Mutating a nanobody against a WYL domain-containing protein from Brevibacillus

Target, the WYL domain-containing protein: MKRQLQRAIQQHQYIRIIYLGSDGRTTQRTLRPIEISDDRLKAYCLTRKAPRVFVIDNILAVQSVANRHAV

Starting nanobody, numbered sequentially along the chain: EVQLVESGGGLVQPGGSLTLSCAASGFISNLLFRAWYRQAPGKKRELVAGVLSDGGTKYMDSVKGRFTISRDNAKNSVYLQMNSLRAEDTAVYYCAAIRTSPSGSFEFYWGQGTLVTVSS

Folding the sequences together gives this model.
């Protein structure tokens, strides 16, 4: 999990995740991942249009999104 | 299309054990996440246990050490071994699976549910 997230940060990729909330429910989020520190992912949440911090152990699935701008 | 079929629910005494099974069929390549959820009457459906695509497992805190999720890829099946059952484990248990669409969105698939009742 961590290495997949680190790769997405380095390659400037957006990701989709399934995230386990504290209420036991799961949600889908689309993120611009920024940084990993201690078992947490700092990201801009495109769904909420806000910065958020995610517990990596609660990320249940990750998919890279092909969203690079053409240069 | 993915079809999920649960089995193994039933009535058991507190402290007892049950094994739930979930068989997947249909277009089952690229399933990223296999899981068990449960829903007690009047409550929201919650994740119980999951196995990630990398083989990692996740458990809700109240079942850690009592429940074990496992996967058999040859049978396209996941199992939930439930030990030391308690009355609060009474719920309908649902098998779930996640696949990506070509657009990269997640698609959830659910089984019909199997009832587990823990009562003396």
């Amino acid at each position: 999990m961590k290495r997949q997230l680190q790769r997405a940060i380095q390659q400037h990729q957006y990701i989709r995740i399934i995230y386990l909330g504290s209420d036991g429910r799961t949600t889908q989020r689309t993120l611009r991942p920024i940084e990993i520190s201690d078992d947490r992912l700092k990201a801009y949440c495109l769904t909420r249009k806000a910065p958020r911090v995610f517990v990596i152990d609660n990320i249940l699935a990750v998919q890279s999104v092909a969203n690079r701008h053409a240069v | 299309e993915v079809q999920l079929v649960e089995s193994g629910g039933g009535l058991v005494q507190p402290g007892g054990s049950l094994t739930l099974s979930c068989a997947a069929s249909g277009f089952i390549s690229n399933l990223l996440f296999r899981a068990w959820y449960r829903q007690a009457p009047g409550k929201k459906r919650e994740l119980v246990a999951g196995v990630l695509s990398d083989g990692g497992t996740k458990y809700m805190d109240s079942v850690k050490g009592r429940f074990t999720i496992s996967r058999d890829n040859a049978k396209n099946s996941v199992y939930l071994q439930m030990n030391s059952l308690r009355a609060e484990d009474t719920a309908v248990y649902y098998c779930a699976a996640i696949r990506t669409s070509p657009s990269g969105s997640f698609e959830f698939y659910w089984g019909q549910g199997t009832l587990v009742t823990v009562s003396s």

All structures here are computer models, and the binding effects are predicted from them rather than measured.

1. Problem: What does L52K, in the binder's CDR2, do to the starting design? Solution: It is predicted to stabilize the complex. L52 rests against target L60. Lysine keeps that contact and adds a salt bridge to target D57 and hydrogen bonds to the target backbone at D57 and I59. Its long hydrocarbon stem probably stands in for leucine while its charged tip reaches oxygens that leucine cannot use. This variant becomes the running best.

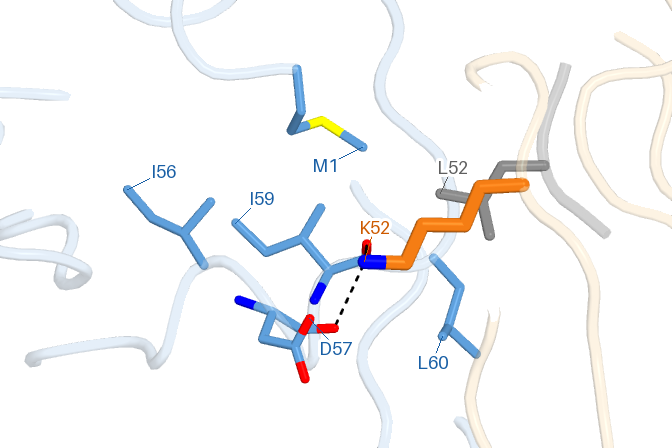
L52K, with the old side chain in gray, the new one in orange, and target residues including D57, I59 and L60 in blue. Dashes in these pictures mark polar contacts in a single prediction; the text counts only contacts that most of the models share.

2. Problem: How does adding T100G in CDR3 affect the design? Solution: The variant scores above the running best. Glycine gives up most of threonine's contact with target Q63, which binder L32 now meets, and binder Y37 loses its hydrogen bond to target T26. Removing the side chain may let the loops settle more comfortably around Q63. T100G is carried forward with L52K.

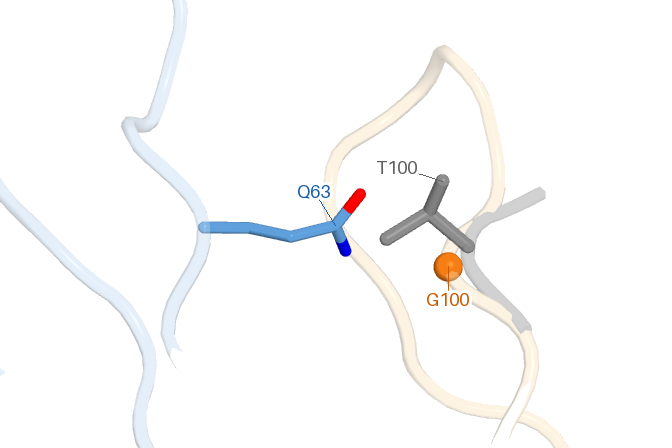
T100G shown with target Q63.

3. Problem: What follows from F106Q in CDR3? Solution: The predicted effect is negative. The phenylalanine ring lies against target R16, I17, I18, Q28, A61, V62 and Q63. Glutamine hydrogen-bonds to target Q28 and the R16 backbone but loses I17 and the stretch from A61 to Q63. The new polar bonds apparently cannot repay the lost packing, so F106 stays.

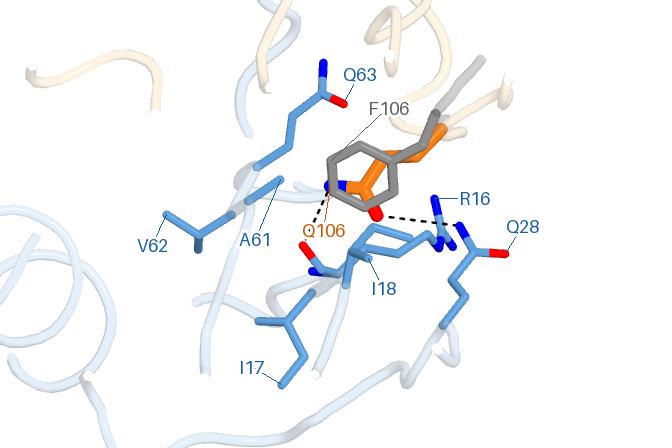
F106Q among target R16 to I18, Q28 and A61 to Q63.

4. Problem: How does F33W in CDR1 fare? Solution: It is predicted to be neutral. Both rings lean on target L60, and the larger indole finds no additional partner. The running best is unchanged.

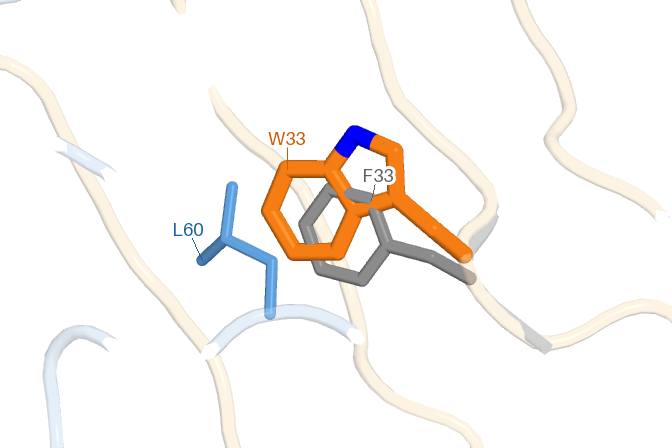
F33W beside target L60.

5. Problem: What is the effect of F108R in CDR3? Solution: The variant scores level with the running best. F108 sits against target I18, whereas arginine only grazes target I18 and T26. Binder Y37 regains its hydrogen bond to T26. Either the ring contributes little or the changes offset each other, and the mutation is not kept.

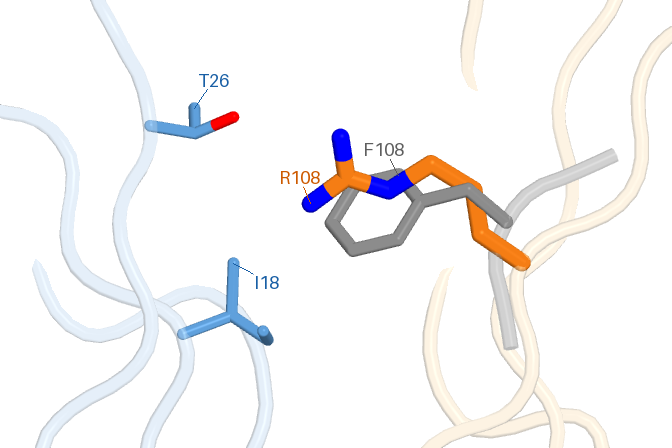
F108R with target I18 and T26.

6. Problem: What does N30S in CDR1 do? Solution: Expected affinity is about the same. N30 only brushes target Q63, and serine makes no lasting contact, so little seems at stake here. The bond from binder Y37 to target T26 returns without evident benefit. N30 remains.

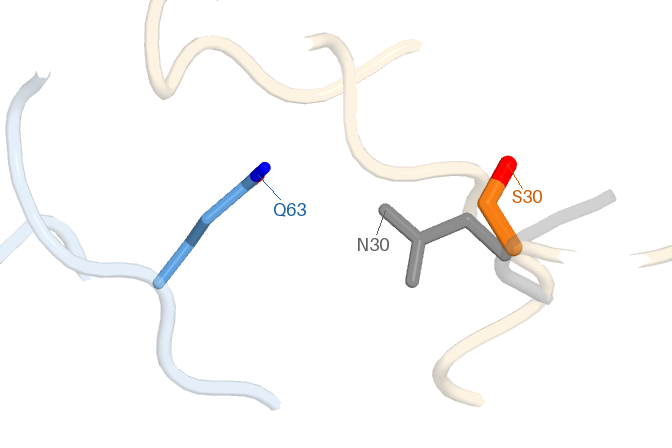
N30S shown with target Q63.

7. Problem: How does the design respond to S103A in CDR3? Solution: The predicted effect is negligible. The backbone of S103 hydrogen-bonds to target R16, while alanine only skims target R16 and A66. Both that bond and the serine hydroxyl appear dispensable. The running best stands.

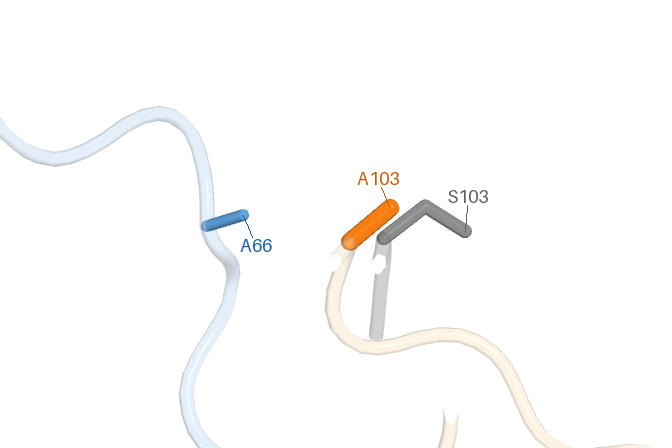
S103A near target A66.

8. Problem: What happens with F108L in CDR3? Solution: This mutation is predicted to be neutral. Leucine loses the ring's contact with target I18 and finds no stable replacement. Together with F108R, this suggests that position 108 adds little even when it touches the target. F108 is retained.

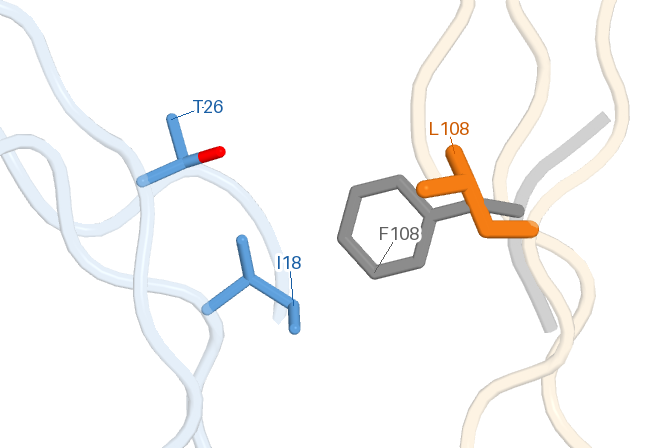
F108L with target I18 and T26.

9. Problem: How does F33L in CDR1 fare? Solution: It is expected to enhance affinity. Leucine keeps the contact with target L60 while its neighbors rearrange. Binder L47 now also reaches L60, binder E46 meets target G24, and binder Y37 bonds to target T26. Meanwhile, binder L32 and I98 lose their packing against target A61 and I18, respectively. Leucine's shape may let the framework sit closer than either aromatic ring allows. F33L joins L52K/T100G in the running best.

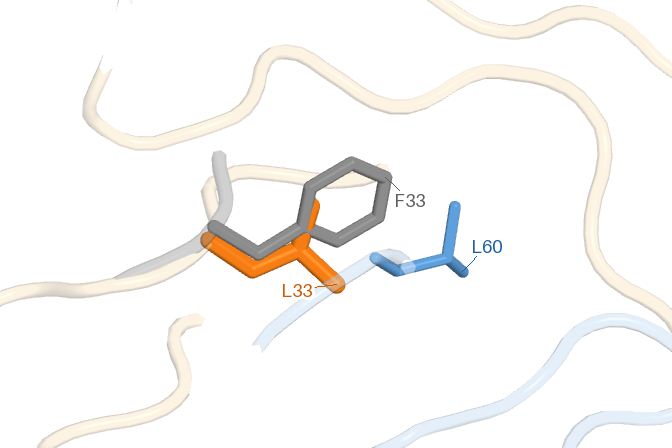
F33L beside target L60.

10. Problem: What follows from L32W in CDR1? Solution: The variant scores far below the running best. L32 lightly touches the target strand from L60 to Q63, and tryptophan holds no consistent contact. Binder L47 leaves target L60, and binder K52 loses its bond to the target I59 backbone, although its intermittent salt bridge with target D57 returns. The bulky ring may disturb the fit around L60, but the contacts do not fully explain so large a drop. L32 stays.

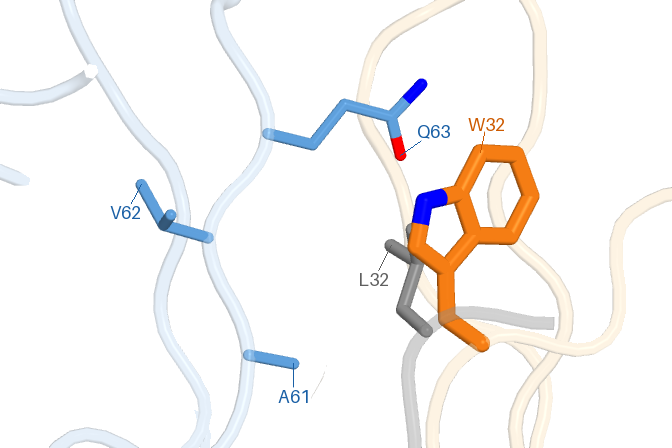
L32W with target A61, V62 and Q63.

11. Problem: What is the effect of F106S in CDR3? Solution: It is predicted to be deleterious. Serine trades the ring's broad packing across the target strands for a hydrogen bond to target Q63, while binder I98 regains target I18. As with glutamine, a polar group seems a poor substitute for hydrophobic bulk. The mutation is discarded.

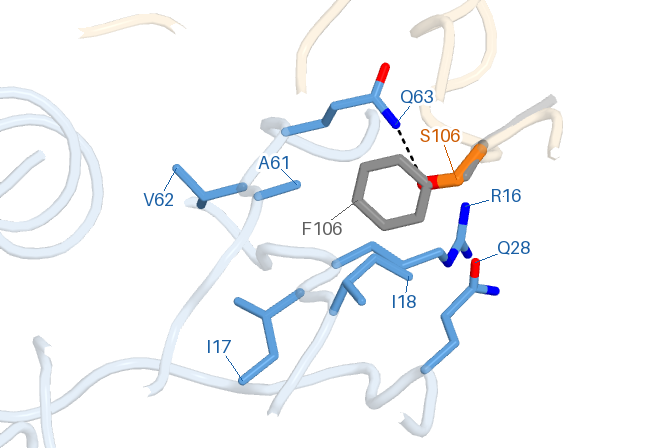
F106S among target R16 to I18, Q28 and A61 to Q63.

12. Problem: What does K52E in CDR2 do? Solution: It is predicted to destabilize the complex greatly. Glutamate loses lysine's bonds to the target backbone at D57 and I59, and makes only glancing contact with target M1, I59 and L60. Binder K58 also shifts from target L20 and N58 toward D57. A carboxylate cannot donate hydrogen bonds to backbone carbonyls and is probably repelled by D57. K52 is kept.

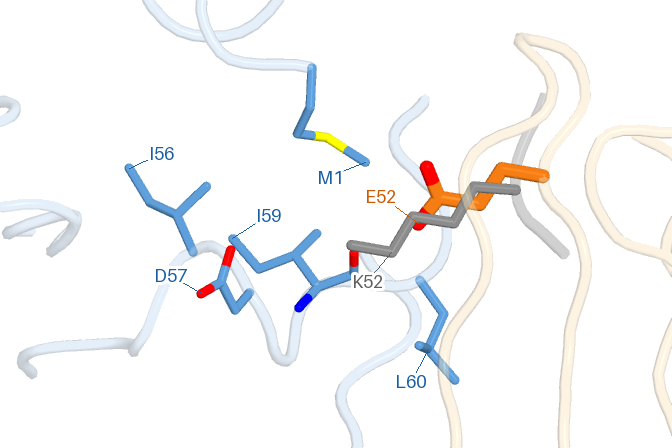
K52E with target M1, I56, D57, I59 and L60.

13. Problem: How does the design respond to L33I in CDR1? Solution: The mutation is expected to reduce affinity. Isoleucine touches target A61 as well as L60, and the backbones of binder G104 and S105 gain bonds to target Q63. However, binder L47 loses target L60 and binder K52 loses its bond to target I59, just as with L32W. The two side chains are the same size, so branching next to the backbone is a plausible cause. L33 remains.

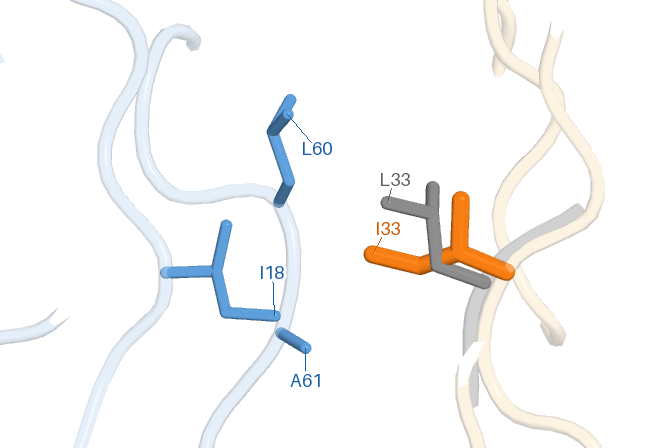
L33I with target I18, L60 and A61.

14. Problem: What happens with F106L in CDR3? Solution: The variant scores about the same as the running best. Leucine holds on to target R16, I17, I18 and Q28 but not A61 to Q63, and binder I98 regains target I18. Given the glutamine and serine results, a sizable hydrophobic group seems to matter more than aromaticity. F106 stays in place.

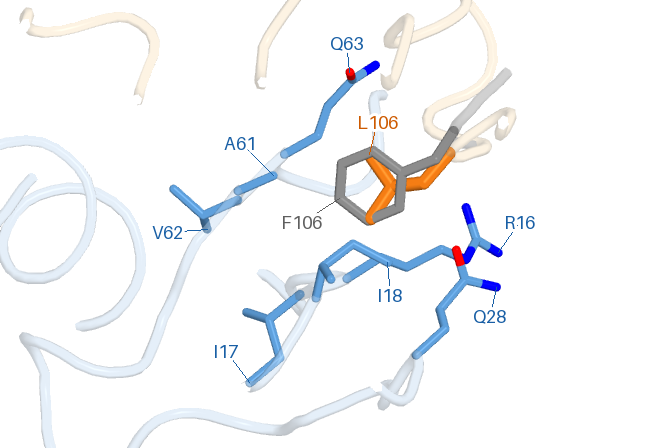
F106L among target R16 to I18, Q28 and A61 to Q63.

15. Problem: How does G56S in CDR2 fare? Solution: Predicted stability hardly changes. Neither glycine nor serine stays in contact with the target, and renewed packing between binder I98 and target I18 brings no apparent gain. The mutation is not carried forward.

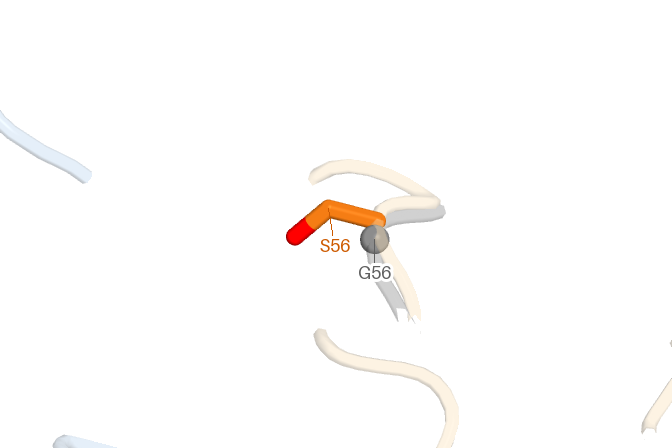
G56S, with no target residue close enough to be drawn.

16. Problem: What is the effect of S105N in CDR3? Solution: The predicted effect is neutral. Serine only brushes target R16 and Q63, whereas asparagine hydrogen-bonds to R16 and, through its backbone, to Q63. Binder I98 again meets target I18. The new bonds may merely replace ones these groups would make with water. S105 is retained.

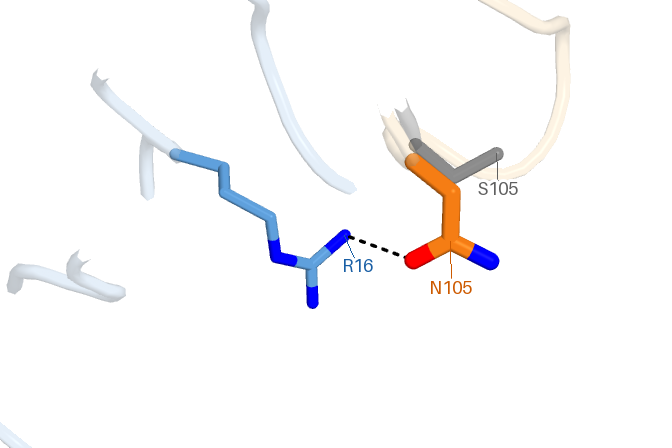
S105N beside target R16.

The best design overall, F33L/L52K/T100G, scores far above the starting nanobody, and its interface is predicted with confidence.

Final sequence: EVQLVESGGGLVQPGGSLTLSCAASGFISNLLLRAWYRQAPGKKRELVAGVKSDGGTKYMDSVKGRFTISRDNAKNSVYLQMNSLRAEDTAVYYCAAIRGSPSGSFEFYWGQGTLVTVSS

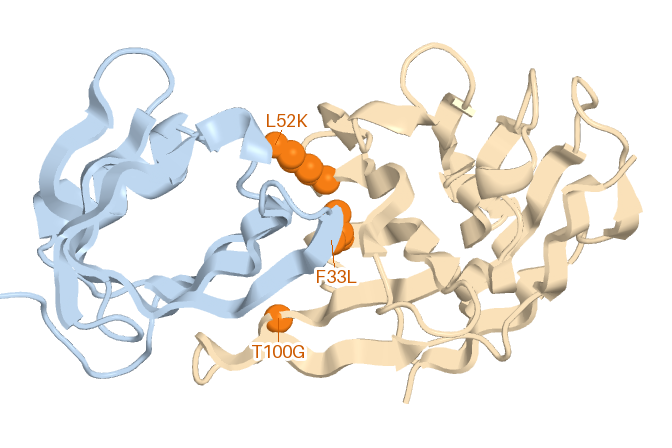
The whole final complex, with the target in pale blue, the binder in pale orange and the side chains that differ from the start as orange spheres.

Against this target, the predictions favor a binder that fits closely around target L60 and covers the neighboring strands. Binder position 52 does best with lysine, which can lie along L60 while donating hydrogen bonds to the target backbone at D57 and I59. Binder position 33 prefers leucine to isoleucine or the aromatic residues tried. Position 106 needs a substantial hydrophobic side chain, phenylalanine or leucine, against target R16, I17, I18 and Q28, and position 100 favors glycine over threonine. Binder Y37, L47 and K58 extend the modelled interface over target T26, L20 and N58, though no variant tests them directly.

The predictions argue most strongly against a negative charge at binder position 52 and tryptophan's bulk at 32, and also against polar side chains at 106 and isoleucine at 33. The mutations tried at 30, 56, 103, 105 and 108 make little difference. Extra hydrogen bonds from CDR3 are not in themselves expected to enhance affinity, and should not come at the cost of packing at position 106 or the fit around target L60.